Target, co-chaperonin GroES from Halorhodospira halophila: MSIRPLHDRVVIQRLEEERTSPGGIVIPDTAAEKPMKGKVIAVGHGKTLDNGERRPVEVNVGDQVLFGKYAGTEVKIDGQDYLVMREDDIMAVFEG

Starting minibinder: SEIERLFDQMDEVIDQAAAKGARALVTMARRMKGYHKRTLARVEAGERLLAAGAPSLPKGVPSRADHIQEMRYNVEWLRRLLAAQ

Structure prediction before any mutation:
């Protein structure tokens, strides 16, 4: 199953998953000072402006992006965790 | 307040990045500021729920202290990026 977000929304899969110690002890998220990194899975067609023109989102499927720790809403699709967030919650795209 | 000071510090980075012509940093800092503005609104909504008797914050909503901690980290990071311009 695939999902396409509407408007200026973006679907992201978080990439940094190795935050637990051996034995399953949870490292508190508040102790992680690093920004969150993820891979863009799907993008909306963009925001429709008042004049009817469409402003496309500035990220592409496959991009690695940086976003705020509390950005987005978690969704589960076919047993996999994703985040749906506003394009504006994406701070940067990794290039190269 | 500390949050107000942190937003002022983000504005300083935006202004200085713009003066240097560092357009990517300006865009990133503005997005970060917007994210923190929206997050503050969620923090404040969560505080109203607790005051109304909710037993805990909704999932995904940071406490004021957690939000401040994230802002401090992000401001420091922006300042390092600015210095590298």
């Amino acid at each position: 199953m695939s999902i396409r977000p509407l408007h200026d929304r973006v679907v992201i899969q978080r990439l940094e998953e190795e935050r637990t110690s051996p034995g399953g002890i949870v490292i508190p998220d508040t102790a992680a000072e690093k920004p969150m990194k993820g891979k863009v899975i799907a993008v909306g067609h963009g925001k429709t402006l008042d004049n009817g023109e469409r402003r496309p989102v500035e990220v592409n499927v496959g991009d690695q992006v940086l976003f705020g720790k509390y950005a987005g809403t978690e969704v589960k699709i076919d047993g996999q965790d994703y985040l749906v967030m506003r394009e504006d919650d994406i701070m940067a795209v990794f290039e190269g | 307040s500390e949050i107000e000071r942190l937003f002022d510090q983000m504005d300083e980075v935006i202004d200085q990045a713009a003066a240097k012509g560092a357009r990517a940093l300006v865009t990133m800092a503005r997005r970060m500021k917007g994210y923190h503005k929206r997050t503050l609104a969620r923090v404040e909504a969560g505080e109203r729920l607790l005051a109304a008797g909710a037993p805990s914050l909704p999932k995904g909503v940071p406490s004021r202290a957690d939000h401040i901690q994230e802002m401090r980290y992000n401001v420091e990071w922006l300042r390092r990026l600015l210095a590298a311009q």

All structures and effects on binding described here are computed, and none has been measured.

## Variant 1

The binder substitution p.Tyr35Asp gives much lower predicted affinity than the starting sequence. Tyr35, in helix 2, rests against target Gly68, Tyr70, Ala71 and Met91 and hydrogen-bonds to the backbone of target Lys69 and Tyr70. The variant has no reliable bound pose, probably because a short, charged aspartate cannot replace the ring or reach the same backbone. The starting design remains the parent sequence, the best so far.

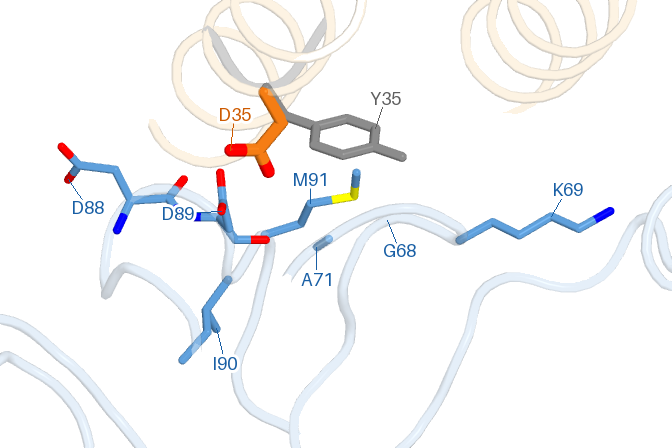
p.Tyr35Asp overlaid on the parent pose near target Gly68, Lys69, Ala71 and Met91, with the old side chain gray, the new one orange and target residues blue. Here and below, any dashes link polar atoms that lie close in one sampled model; the discussion ignores those that don't recur across predictions.

## Variant 2

With p.Arg31His, predicted affinity is lower. Binder Arg31, in helix 2, forms salt bridges with target Glu58 and Glu87, hydrogen-bonds to the backbone of Glu87 and Ile90, and lies against Met91. Histidine is shorter and mostly neutral, which may explain why the variant cannot be placed with confidence. Arg31 is retained.

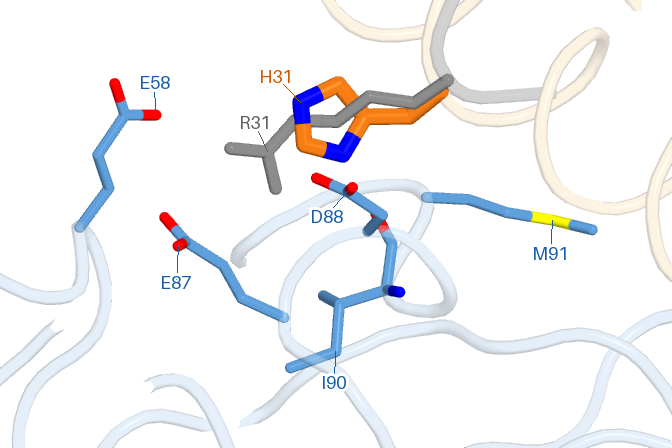
p.Arg31His with target Glu58, Glu87, Ile90 and Met91.

## Variant 3

Predicted affinity is essentially unchanged by p.Glu76Arg. Neither side chain at this helix 3 position makes a lasting contact with the target, so the charge reversal seems to have little to act on. It is not carried forward.

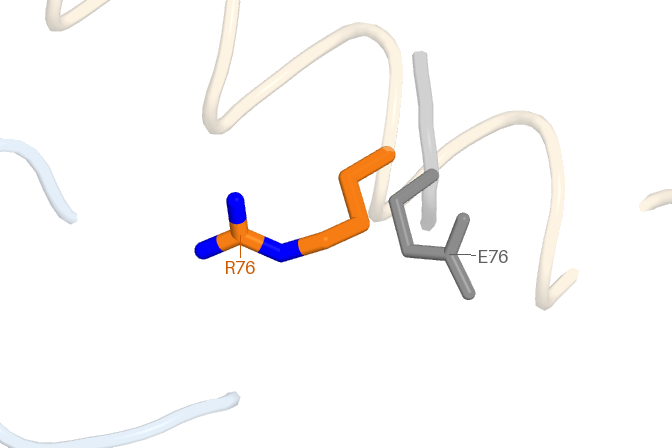
p.Glu76Arg, with no target residue near enough to draw.

## Variant 4

The p.Pro62Trp variant has far lower predicted affinity. Pro62 lies in a binder loop and sits against target Tyr70, whereas no dependable pose emerges with tryptophan. The bulky indole may crowd that tyrosine, or the loop may need proline's rigidity. The parent sequence stands.

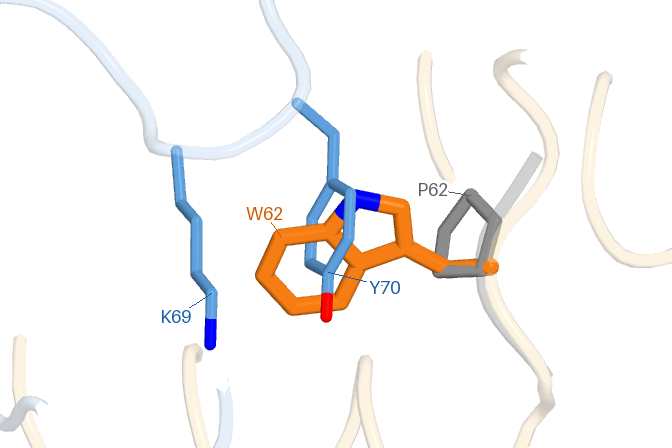
p.Pro62Trp overlaid on the parent pose, beside target Lys69 and Tyr70.

## Variant 5

Introducing p.Glu70Thr lowers predicted affinity sharply. Binder Glu70, in helix 3, hydrogen-bonds to the backbone of target Lys69 and leans on target Tyr70. The variant's placement is uncertain; threonine can form hydrogen bonds but is probably too short to make this one. Glu70 is kept.

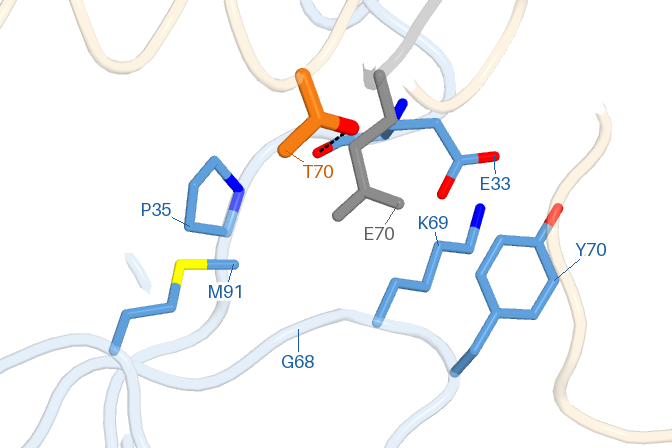
p.Glu70Thr with target Gly68, Lys69, Tyr70 and neighboring residues.

## Variant 6

For p.Glu70Leu, predicted affinity is much lower, and no convincing complex is obtained. Leucine could in principle pack against target Tyr70, but its side chain cannot hydrogen-bond to the Lys69 backbone. Together with the threonine result, this suggests that the position needs both reach and a polar tip. The parent sequence is unchanged.

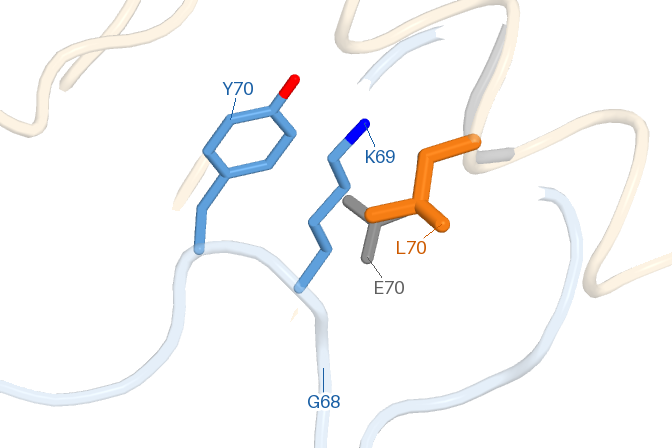
p.Glu70Leu overlaid on the parent pose, with target Gly68, Lys69 and Tyr70.

## Variant 7

The substitution p.Tyr35Asn leaves predicted affinity far lower, with no well-defined binding mode. Asparagine is neutral, so the earlier loss with aspartate is unlikely to reflect charge alone. Both lack the length and aromatic surface with which binder Tyr35 spans target Met91 and the Gly68–Ala71 loop. Tyr35 stays.

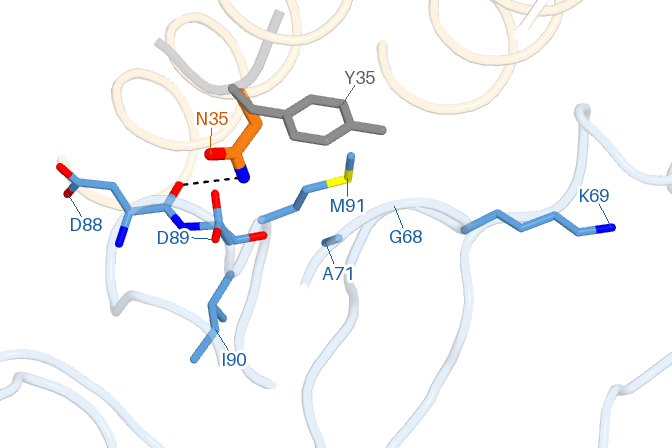
p.Tyr35Asn among target Gly68, Lys69, Ala71, Asp89 and Met91.

## Variant 8

With p.Tyr73Asp, predicted affinity is much higher. Binder Tyr73, in helix 3, lies across target Glu33, Lys34 and Pro35, while aspartate only grazes Glu33. Contacts appear elsewhere, however: binder Met28 now meets target Ala92, and binder Glu70 packs against target Lys69. Removing the large ring may let the binder settle more closely, although this variant does not separate size from charge. Asp73 enters the parent sequence.

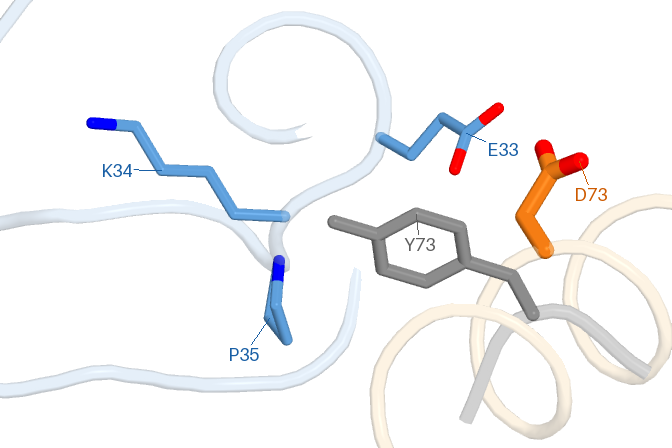
p.Tyr73Asp facing target Glu33, Lys34 and Pro35.

## Variant 9

Predicted affinity is far lower for p.Arg31Tyr than for the new parent sequence. Here binder Arg31 pairs with target Glu58, hydrogen-bonds to the backbone of Glu87 and Ile90, and contacts Met91. Tyrosine yields no reliable pose; like histidine, it probably cannot reproduce arginine's flexible reach and charged, hydrogen-donating tip. The substitution is dropped.

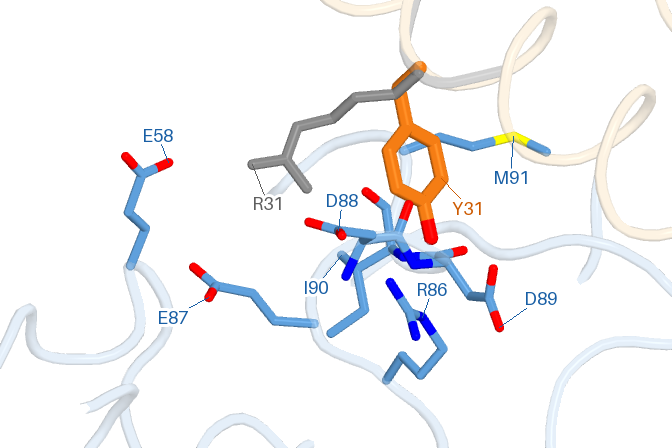
p.Arg31Tyr overlaid on the parent pose, near target Glu58, Glu87, Ile90 and Met91.

## Variant 10

The p.Glu70Trp variant shows much lower predicted affinity. Binder Glu70 fits against target Lys69 and Tyr70 while bonding to the Lys69 backbone, and with tryptophan the bound arrangement is unresolved. Small, aliphatic and aromatic replacements all fare poorly, which points to the loss of a well-placed carboxylate as the shared cause. Glu70 remains.

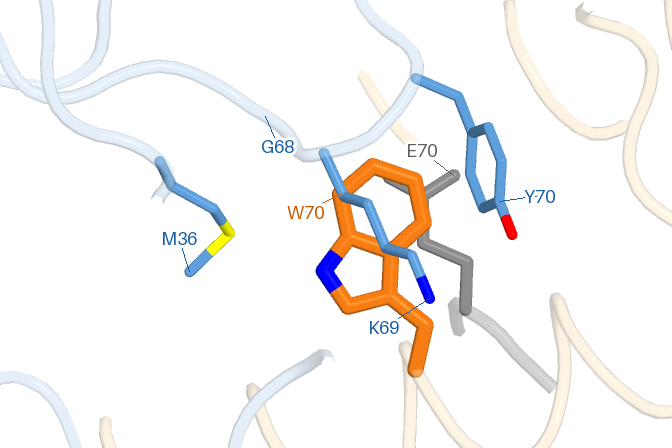
p.Glu70Trp with target Met36, Gly68, Lys69 and Tyr70.

## Variant 11

Introducing p.Tyr35Phe makes predicted affinity far lower. Phenylalanine keeps the ring that contacts target Gly68, Tyr70, Ala71 and Met91, yet the variant cannot be positioned reliably. Only the hydroxyl is missing, which suggests that hydrogen bonding to the backbone of target Lys69 and Tyr70 is central to this residue's role. The parent sequence keeps tyrosine.

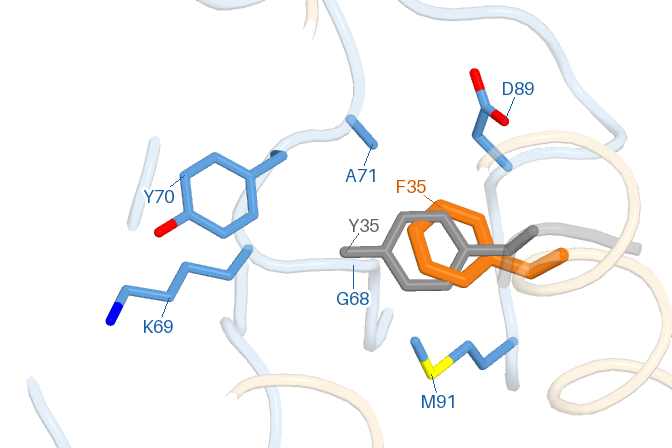
p.Tyr35Phe beside target Gly68, Lys69, Tyr70, Ala71 and Met91.

## Variant 12

With p.Thr27Arg, predicted affinity stays about the same. Although this helix 2 position adjoins binder Met28, neither threonine nor the longer arginine engages the target consistently. The substitution is not adopted.

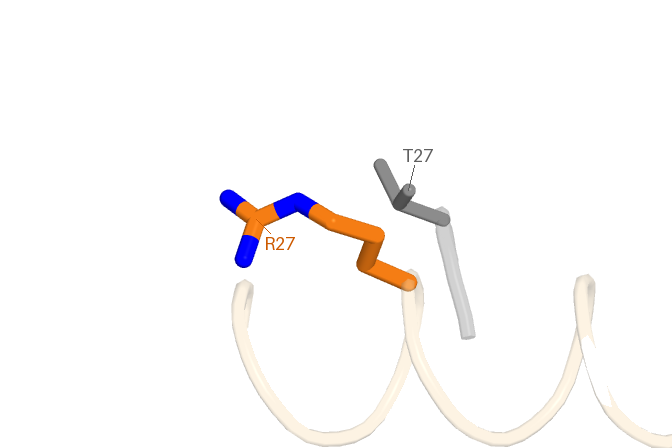
p.Thr27Arg, with no target residue within drawing range.

## Variant 13

In the parent sequence carrying Asp73, p.Tyr35Asp gives much lower predicted affinity. As in variant 1, no trustworthy pose replaces the tyrosine's packing and backbone hydrogen bonds at the target Gly68–Ala71 loop. The benefit at binder position 73 apparently cannot offset their loss, and Tyr35 is retained.

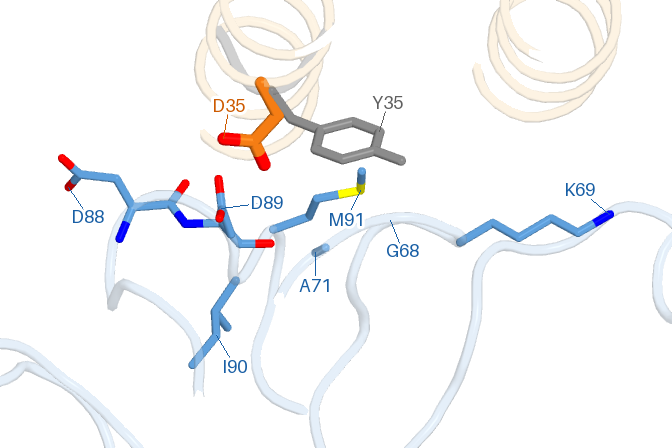
p.Tyr35Asp overlaid on the parent pose, with target Gly68, Lys69, Ala71 and Met91.

## Variant 14

The substitution p.Gly46Ala has no appreciable effect on predicted affinity. Alanine generally suits a helix better than glycine, but at this site in helix 2 neither maintains contact with the target. The parent sequence keeps Gly46.

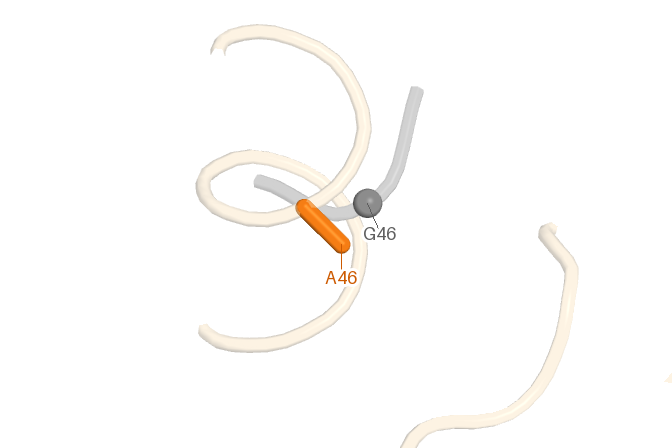
p.Gly46Ala, with no target residue close enough to show.

## Variant 15

Predicted affinity is higher with p.Asn74His. Binder Asn74, in helix 3, only brushes target Pro35, whereas histidine packs against it. The flat imidazole plausibly offers the proline ring a broader surface than the small amide does. His74 joins Asp73 in the parent sequence.

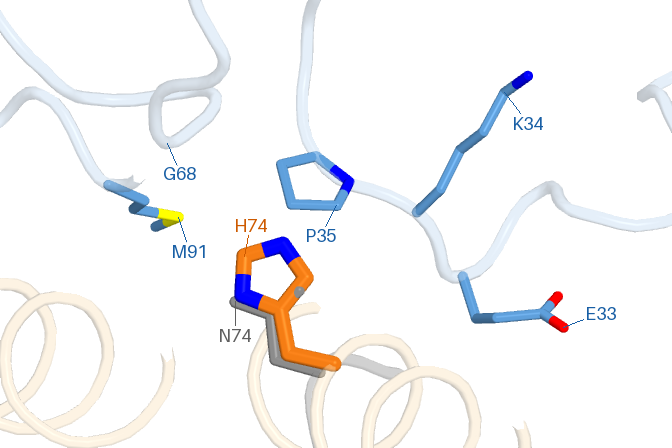
p.Asn74His near target Glu33, Lys34, Pro35, Gly68 and Met91.

## Variant 16

Relative to the updated parent sequence, p.Tyr35Phe has much lower predicted affinity. Binder Tyr35 here rests on target Gly68, Ala71 and Met91 and still bonds to the backbone of Lys69 and Tyr70. Phenylalanine again leaves the pose uncertain, supporting the inference that the hydroxyl is needed. It is not carried forward.

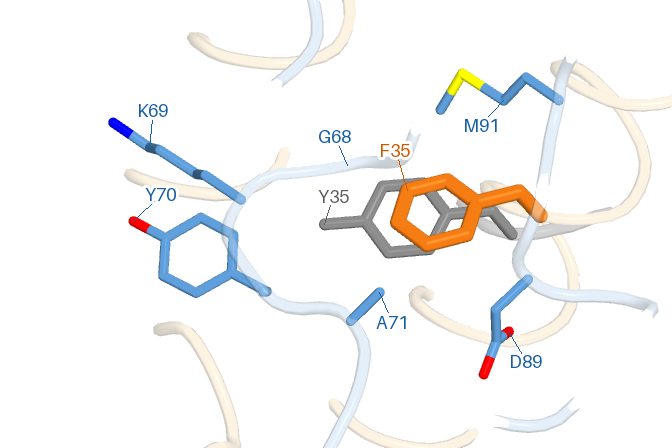
p.Tyr35Phe with target Gly68, Lys69, Tyr70, Ala71, Asp89 and Met91.

## Final design and target preferences

The best design overall is p.Tyr73Asp + p.Asn74His: SEIERLFDQMDEVIDQAAAKGARALVTMARRMKGYHKRTLARVEAGERLLAAGAPSLPKGVPSRADHIQEMRDHVEWLRRLLAAQ

Its predicted affinity is much higher than that of the starting sequence, and its interface is modelled with confidence.

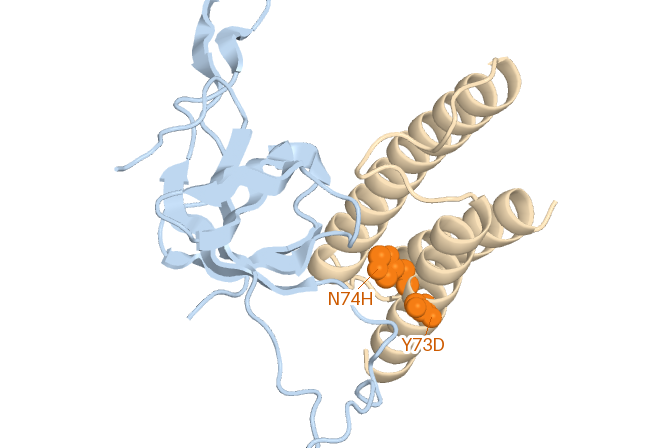
The whole final complex, with the target pale blue, the binder pale orange and side chains that differ from the start as orange spheres.

The predictions favor a binder that hydrogen-bonds to the target's loop backbone and packs around it. Binder position 35 calls for tyrosine, apparently for both its reach and its hydroxyl, and position 70 for glutamate, each engaging the target backbone around Lys69. Arginine is preferred at position 31, where its bonds to the backbone of target Glu87 and Ile90 persist in the final model although its salt bridges do not. Binder Pro62 suits target Tyr70 far better than tryptophan does.

Opposite target Glu33–Pro35, the predictions favor a small aspartate over tyrosine at binder position 73, where it packs against Glu33 in the final model, and a histidine ring at position 74 against Pro35. Other contacts are modelled but untested by substitution: binder Met28 and Met32 cover target Met91, binder Trp77 lies on target Lys34, Pro35 and Leu66, and binder Arg42 bonds to the target Tyr70 backbone. Binder Arg38 and Arg80 form salt bridges with target Asp89 and Glu33, respectively.

The changes to avoid, by these predictions, are those that remove or shorten the hydrogen-bonding side chains at binder positions 31, 35 and 70, or place a bulky aromatic at 62 or 73. The substitutions tried at 27, 46 and 76, which make no sustained contact, bring no clear predicted benefit.